Nanobody design against a DUF3630 family protein

The target is a DUF3630 family protein from Gammaproteobacteria: MNVIYKDERRENGAVKYHVNGLEDSEFFDTLVAFLVKQYNAEIIMRSDGITSRVWQLKINDEILTLEHQEDIGNCFYSNTPAGDSALMQTIASDLESRLKDVPYE

The starting nanobody, numbered sequentially along its chain, is: QVQLVESGGGLVQAGGSLRLSCAASGYTSGIYIMGWYRQAPGKERELVAGIRSSGGSTYYADSVKGRFTISRDNAKNTVYLQMNSLKPEDTAVYYCAARDLLNPGGRYWGQGTQVTVSS

In silico complex, binder last:
Amino acid sequence: MNVIYKDERRENGAVKYHVNGLEDSEFFDTLVAFLVKQYNAEIIMRSDGITSRVWQLKINDEILTLEHQEDIGNCFYSNTPAGDSALMQTIASDLESRLKDVPYE
Amino acid sequence: QVQLVESGGGLVQAGGSLRLSCAASGYTSGIYIMGWYRQAPGKERELVAGIRSSGGSTYYADSVKGRFTISRDNAKNTVYLQMNSLKPEDTAVYYCAARDLLNPGGRYWGQGTQVTVSS
Repeated sequence: MNVIYKDERRENGAVKYHVNGLEDSEFFDTLVAFLVKQYNAEIIMRSDGITSRVWQLKINDEILTLEHQEDIGNCFYSNTPAGDSALMQTIASDLESRLKDVPYE
Repeated sequence: QVQLVESGGGLVQAGGSLRLSCAASGYTSGIYIMGWYRQAPGKERELVAGIRSSGGSTYYADSVKGRFTISRDNAKNTVYLQMNSLKPEDTAVYYCAARDLLNPGGRYWGQGTQVTVSS
């Protein structure tokens, strides 16, 4: 995946999906809008700091965490005990398809 | 759901300057790249310049580097193309485009604005 990078960093086998090259807080807002409109996400928690943003969105019965951190960028992951899910993989594939071949190349 | 309106085209002498504007309206929260394409008669439409909503990264075609500058006013969802040192080969219809995460078909287009550079 050239745009969505899968990273396993958590002790529980958790998988974070990073958005390569679209790293600022403005694109975080774009991702929220996408999840709300395309996946009927409901925002259930917002935490905005000086250098970071951590929001939780409910999609069906699952909670997705969307994070922004200065110098790292934007990522999302499942809050389920398994640390990944079919929904996360679907969202990652969908975003890869939509963001692939960005015309500013 | 997104409308793009260009302005600023016209006739100009070689060596002159023009500034194009493109205002986006409607549901703009999915837009992540805006840019300019141009199409001369009998030619394919080509990417001229682009600007990302995130990070402020810009792109320029080699033929316009150092002469054209793209910029963005995030508060207004407006992008600008400052075109300096214009040449007859810059003559084309210039189209604003927006890449929108909510549009799986890719991007929205403006109606285009004519730029004509006379020698």

All structures and binding outcomes here are computed predictions that no experiment has tested.

Problem: How does the starting nanobody respond to p.Arg52Gly + p.Tyr59Asn + p.Leu101Ile?

Solution: The combination is predicted to be damaging. Originally, binder Arg52 hydrogen-bonds to target Gly21 and Tyr104, binder Tyr59 meets target Glu105, and binder Leu101 nestles among target Thr30, Phe34, Leu95, Arg98 and Leu99. The variant cannot be placed reliably, so the cause is unresolved.

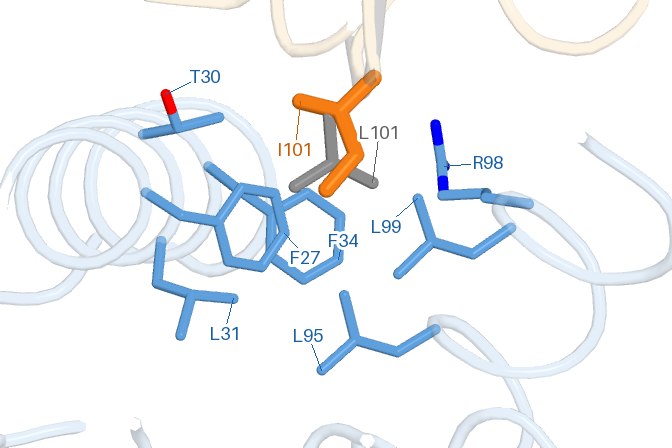
The p.Leu101Ile site near target Phe34, Leu95 and Leu99, with the old side chain gray, the new one orange and target residues blue. Here and below, any dashes link polar atoms that lie close in one sampled model; a bond that most other predictions lack is treated as absent in the text.

Problem: What follows from p.Tyr27Asp + p.Gly30His + p.Arg52Gln + p.Leu102Ile?

Solution: A much weaker binder is expected, with no dependable pose. The mutations may disturb both Arg52's hydrogen bonds and Leu102's fit against target Phe34 and Lys37. The starting design remains the incumbent, or best so far.

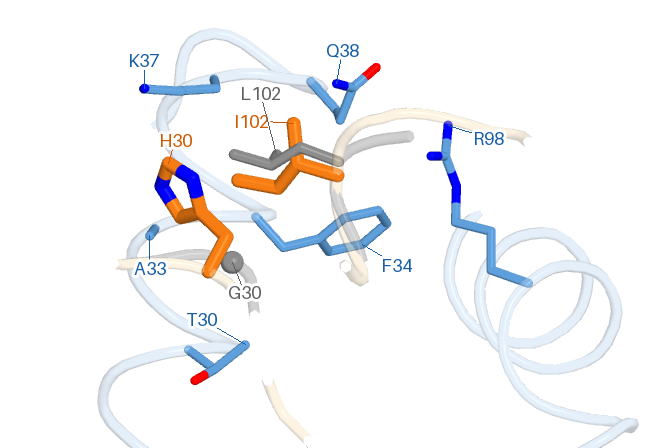
The p.Leu102Ile and p.Gly30His sites near target Thr30, Phe34 and Lys37.

Problem: What does p.Ile33Thr do alone?

Solution: It is predicted to be tolerated, but is not kept. Isoleucine only grazes target Val102 and Pro103, whereas the smaller threonine rests against target Tyr104. There is apparently little packing to lose in this CDR1 position.

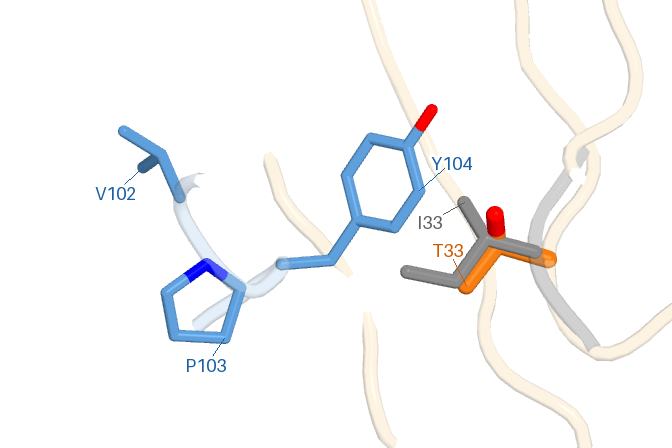
The p.Ile33Thr site with target Val102, Pro103 and Tyr104.

Problem: How does p.Gly30Leu in CDR1 compare?

Solution: It scores level with the incumbent, which stays. Leucine reaches target Ala33 and Phe34, but binder Leu101 loses its packing against target Arg98, perhaps cancelling the gain.

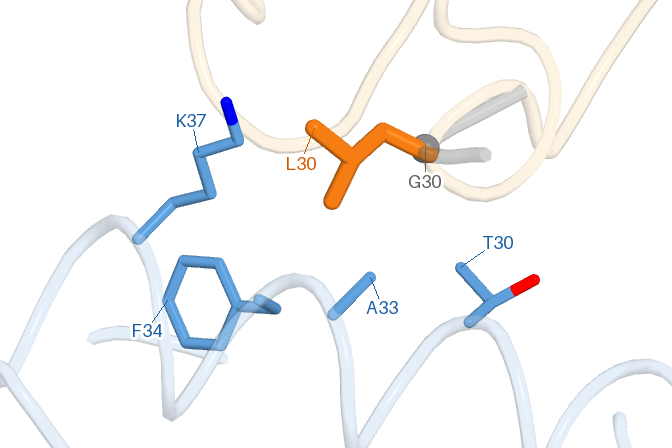
The p.Gly30Leu site with target Thr30, Ala33 and Phe34.

Problem: What is the effect of p.Tyr32Asn + p.Ser54Arg + p.Tyr59Lys?

Solution: The set is predicted to be severely damaging, and its placement is uncertain. Binder Tyr32 had covered target Leu22, Phe27 and Leu99. A small, polar asparagine probably suits that hydrophobic patch poorly, though the other mutations may contribute.

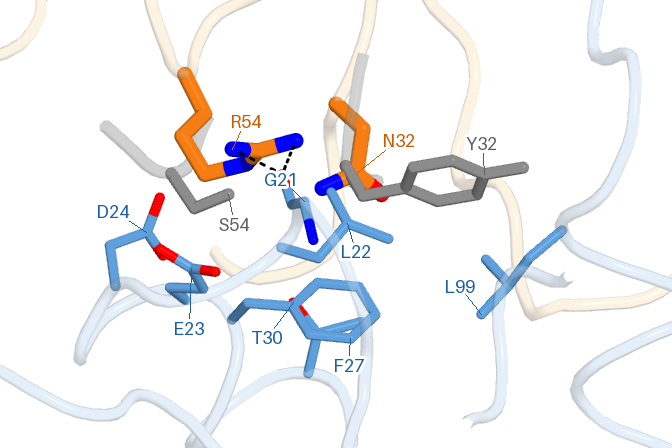
The p.Ser54Arg and p.Tyr32Asn sites near target Leu22, Asp24 and Phe27.

Problem: How does p.Ile33Thr + p.Tyr59Trp + p.Gly105Ser fare?

Solution: It scores above the incumbent and replaces it. Binder Trp59 lies against target Glu105 as tyrosine did, while Thr33 and Ser105 make no lasting contact. Binder Ser54 gains target Glu26, but Leu47 and Arg52 each lose an interaction. These shifts do not clearly explain the improvement.

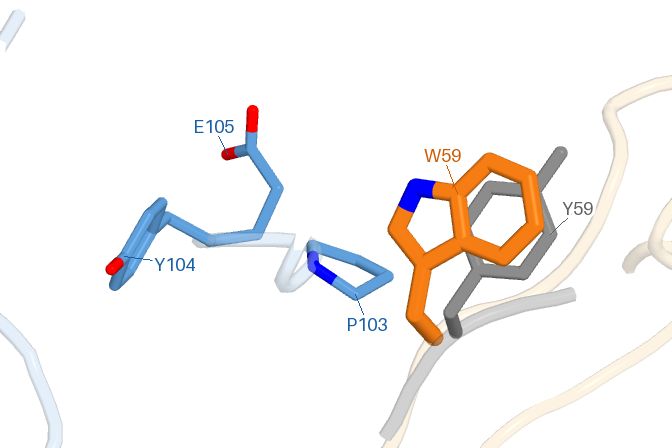
The p.Tyr59Trp site with target Pro103, Tyr104 and Glu105.

Problem: What happens with p.Ser29Asn + p.Gly30Leu + p.Ser53Asp + p.Ser54Thr?

Solution: The variant scores far below the incumbent. Binder Leu30 gains packing along the target helix, but binder Leu101 and Leu102 lose theirs with target Arg98 and Phe34, respectively. Binder Thr54 trades target Glu26 for a hydrogen bond to target Asp24. Placing Asp53 near Glu26 may add charge repulsion.

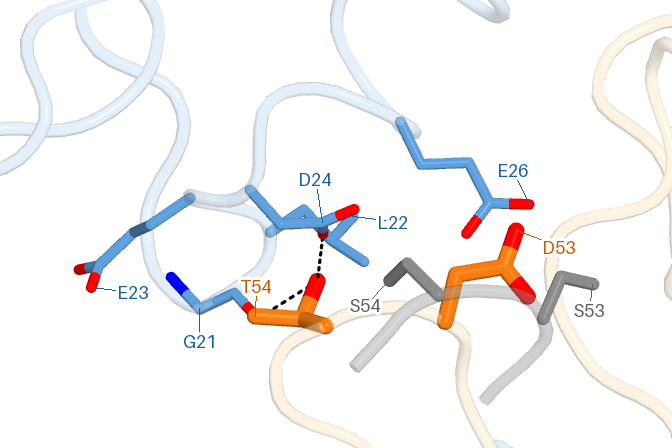
The p.Ser54Thr and p.Ser53Asp sites near target Asp24 and Glu26, with the old binder laid onto the new pose.

Problem: What about p.Ser54Asn in CDR2?

Solution: It is predicted to be tolerated, leaving the incumbent in place. Asparagine preserves serine's contacts with target Glu26 and adds a hydrogen bond to target Asp24. That bond may be worth little because it competes with water.

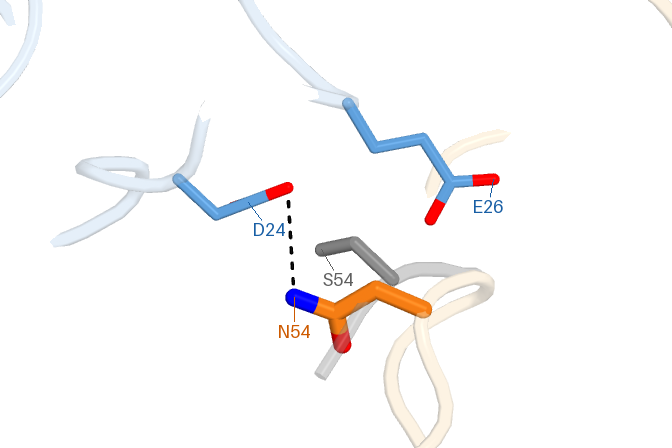
The p.Ser54Asn site with target Asp24 and Glu26.

Problem: Where does p.Tyr27Glu + p.Arg52Lys + p.Pro104Thr rank?

Solution: It falls below the incumbent. Binder Glu27 forms a salt bridge with target Lys37, where tyrosine had rested. Binder Lys52 still touches target Leu22 and hydrogen-bonds to the target's Gly21 backbone. These apparent gains leave the decline unexplained.

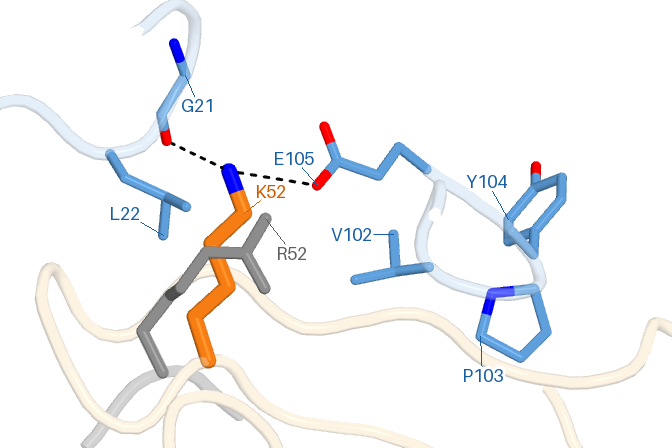
The p.Arg52Lys site with target Gly21 and Leu22.

Problem: What comes of p.Tyr32Ile + p.Arg99Phe + p.Leu101Trp?

Solution: The variant is expected to be a far weaker binder, and no trustworthy pose emerges. Tryptophan may be too bulky for Leu101's place among target Phe27, Phe34 and Leu99, while Ile32 removes the aromatic ring from the adjoining patch.

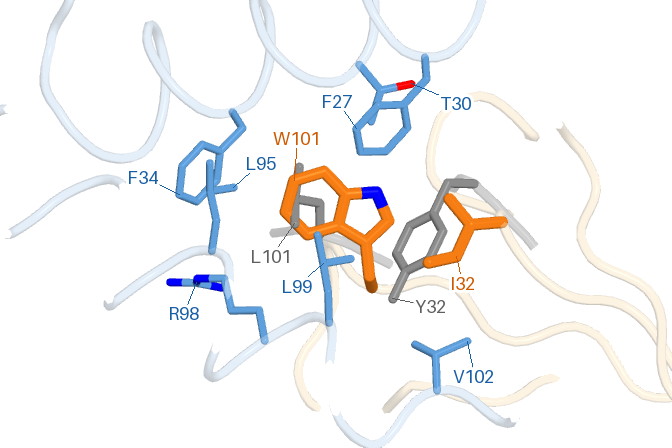
The p.Leu101Trp and p.Tyr32Ile sites near target Phe27, Phe34 and Leu99.

Problem: What does p.Arg99Gly do in CDR3?

Solution: It is predicted to be damaging. Arginine leans on target Val102, and glycine makes no persistent contact. Lost packing, or a more flexible loop, could explain the cost.

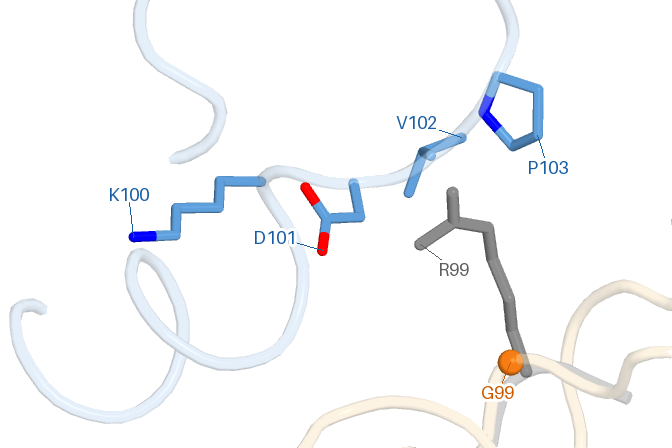
The p.Arg99Gly site with target Asp101, Val102 and Pro103.

Problem: How does p.Trp59Tyr + p.Arg99Phe + p.Leu101Val + p.Leu102Phe compare?

Solution: The combination is predicted to be advantageous and becomes the incumbent. Binder Phe99 spreads across target Asp101, Val102 and Pro103, and binder Thr33, Leu47 and Tyr59 also meet this loop. Binder Val101 touches less than leucine but keeps the backbone hydrogen bond to target Arg98. Binder Phe102 adds another to Arg98 and reaches target Ala33. Broader loop coverage may help, but no mutation is isolated.

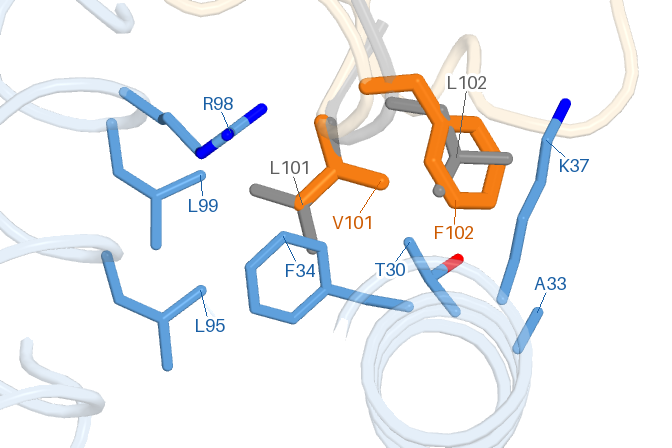
The p.Leu101Val and p.Leu102Phe sites with target Phe34, Lys37 and Arg98.

Problem: What results from p.Tyr27Ser + p.Arg52Leu + p.Gly106Ser?

Solution: A far weaker binder is expected, without a reliable placement. Leucine cannot reproduce binder Arg52's salt bridge to target Asp24, and serine probably falls short of target Lys37, which binder Tyr27 reached.

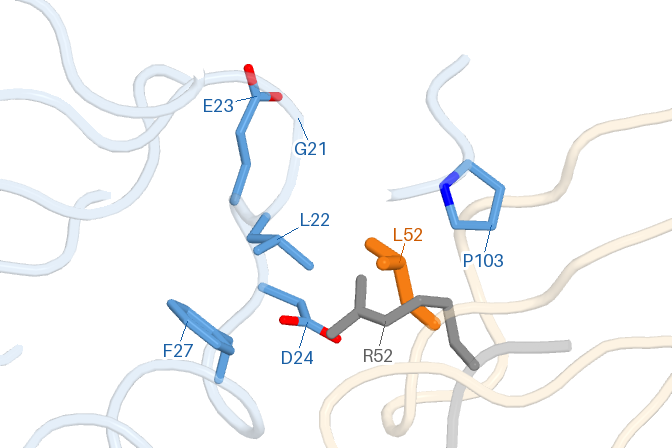
The p.Arg52Leu site near target Gly21, Leu22 and Asp24.

Problem: How does p.Tyr32Phe + p.Tyr59Arg + p.Asn103Gly + p.Pro104Ala perform?

Solution: It scores far below the incumbent. Binder Phe32 retains tyrosine's hydrophobic partners, but Arg59 gives up target Pro103, and binder Arg107 loses its salt bridge to target Asp101. Adding glycine and removing proline may also loosen CDR3.

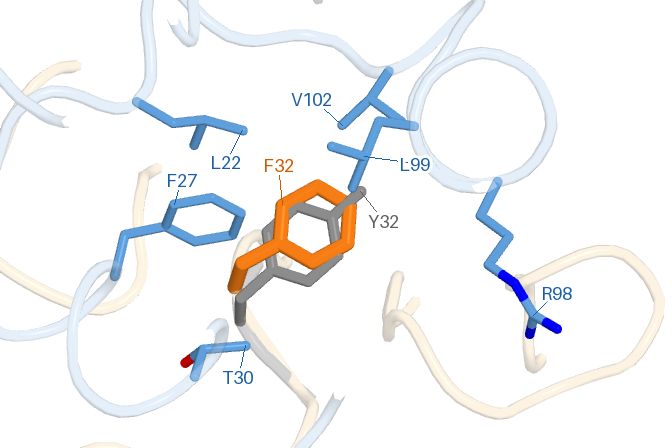
The p.Tyr32Phe site with target Leu22, Phe27, Leu99 and Val102.

Problem: What is the outcome of p.Tyr32Trp + p.Arg52Ser + p.Ser53Val + p.Phe99Leu?

Solution: Severe damage is predicted, and the pose is undetermined. The variant removes Arg52's charge, enlarges the ring facing target Leu22 and Phe27, and takes away the ring over target Val102. Any of these could matter.

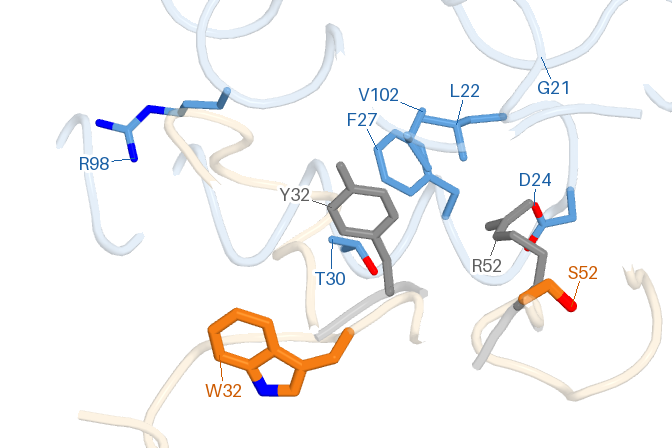
The p.Arg52Ser and p.Tyr32Trp sites near target Leu22, Asp24 and Phe27, with the variant laid onto the earlier design's pose.

Problem: What does p.Phe102Gln do in CDR3?

Solution: It yields what is expected to be a stronger binder, now the incumbent. Glutamine preserves the packing against target Phe34 and Lys37 and the backbone bond to target Arg98. It adds hydrogen bonds to target Gln38 and the target's Ala33 backbone, suggesting that this site rewards a polar tip that phenylalanine lacks.

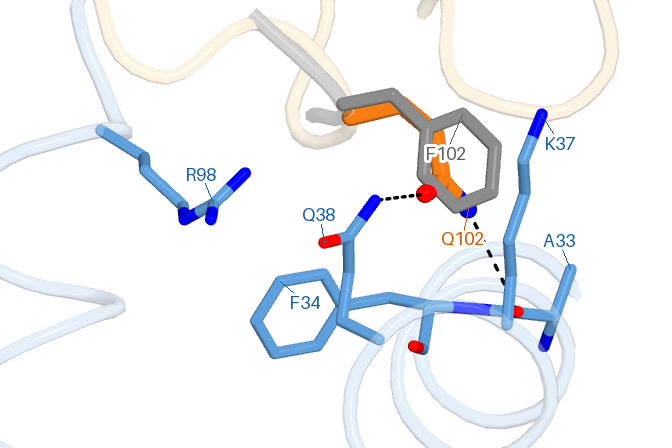
The p.Phe102Gln site with target Ala33, Phe34, Lys37 and Gln38.

Problem: How does p.Arg52Ser fare alone?

Solution: It is predicted to be highly damaging. In the incumbent, Arg52 hydrogen-bonds to the target's Gly21 backbone, touches target Leu22 and forms a salt bridge with target Asp101. Serine keeps none of these, the pose shifts, and binder Ser54 loses target Glu26. Arginine appears to anchor CDR2.

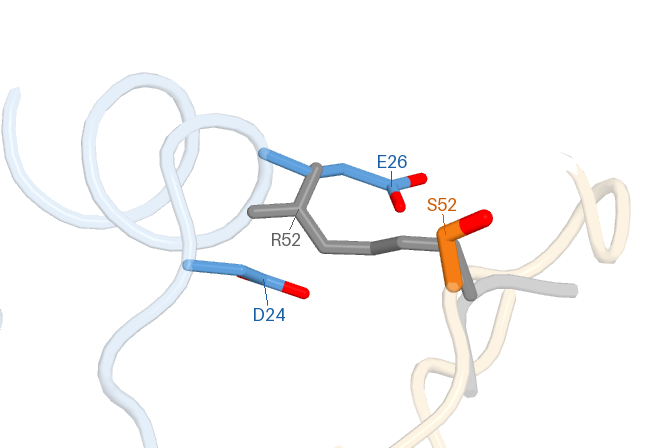
The p.Arg52Ser site with target Asp24 and Glu26, with the old binder laid onto the new pose.

Problem: And p.Arg52His?

Solution: It scores below the incumbent, though less drastically than serine. Histidine retains target Leu22 but loses the hydrogen bond and salt bridge. Bulk seems to recover part of arginine's contribution, with reach and charge likely supplying the rest.

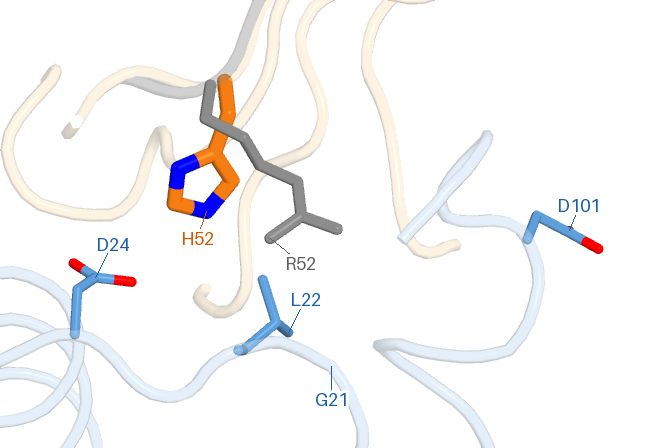
The p.Arg52His site with target Gly21, Leu22 and Asp101.

Problem: What follows from p.Phe99Ile + p.Val101Leu + p.Gln102Tyr + p.Ser105Pro?

Solution: The set is predicted to be very damaging, and the binder cannot be positioned with confidence. It replaces Phe99's ring and Gln102's amide, while proline may reshape CDR3. Leu101 served in earlier incumbents, so leucine is not inherently unsuitable there.

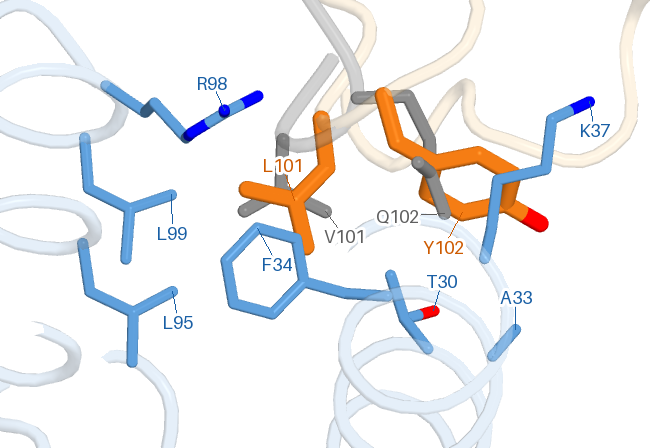
The p.Val101Leu and p.Gln102Tyr sites near target Phe34, Lys37 and Arg98.

The best design overall carries p.Ile33Thr + p.Arg99Phe + p.Leu101Val + p.Leu102Gln + p.Gly105Ser. It scores far above the start and has a confidently modeled interface: QVQLVESGGGLVQAGGSLRLSCAASGYTSGIYTMGWYRQAPGKERELVAGIRSSGGSTYYADSVKGRFTISRDNAKNTVYLQMNSLKPEDTAVYYCAAFDVQNPSGRYWGQGTQVTVSS

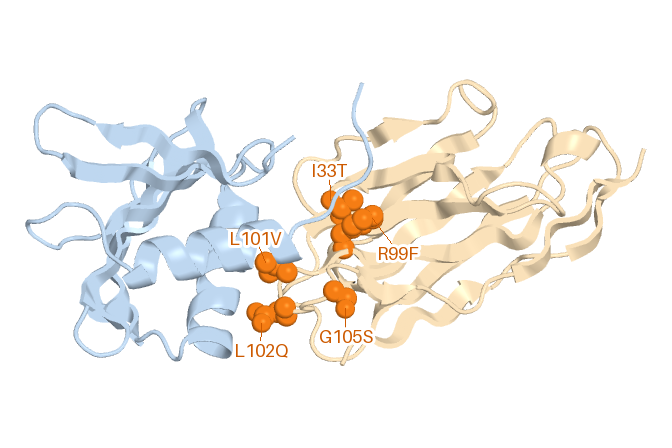
The final complex, with the target pale blue, the binder pale orange and side chains differing from the start as orange spheres.

The predictions favor hydrophobic coverage framed by well-placed polar groups. Binder Tyr32 covers target Leu22, Phe27 and Leu99, and a modest aliphatic residue at binder position 101 meets target Phe34 while its backbone bonds to target Arg98. Binder position 99 appears to need a substantial side chain against target Val102, with phenylalanine in the best design. Single mutations give the firmest support to binder Arg52, long and positive between target Gly21 and Asp101, and to binder Gln102, which combines packing with hydrogen bonds to target Ala33 and Gln38.

The predictions argue against shortening Arg52 or putting glycine at binder position 99. Replacing Tyr32 or putting tryptophan at binder position 101 also looks risky, although these appear only in combinations. Extra contacts at binder positions 30 and 54 bring no predicted gain alone.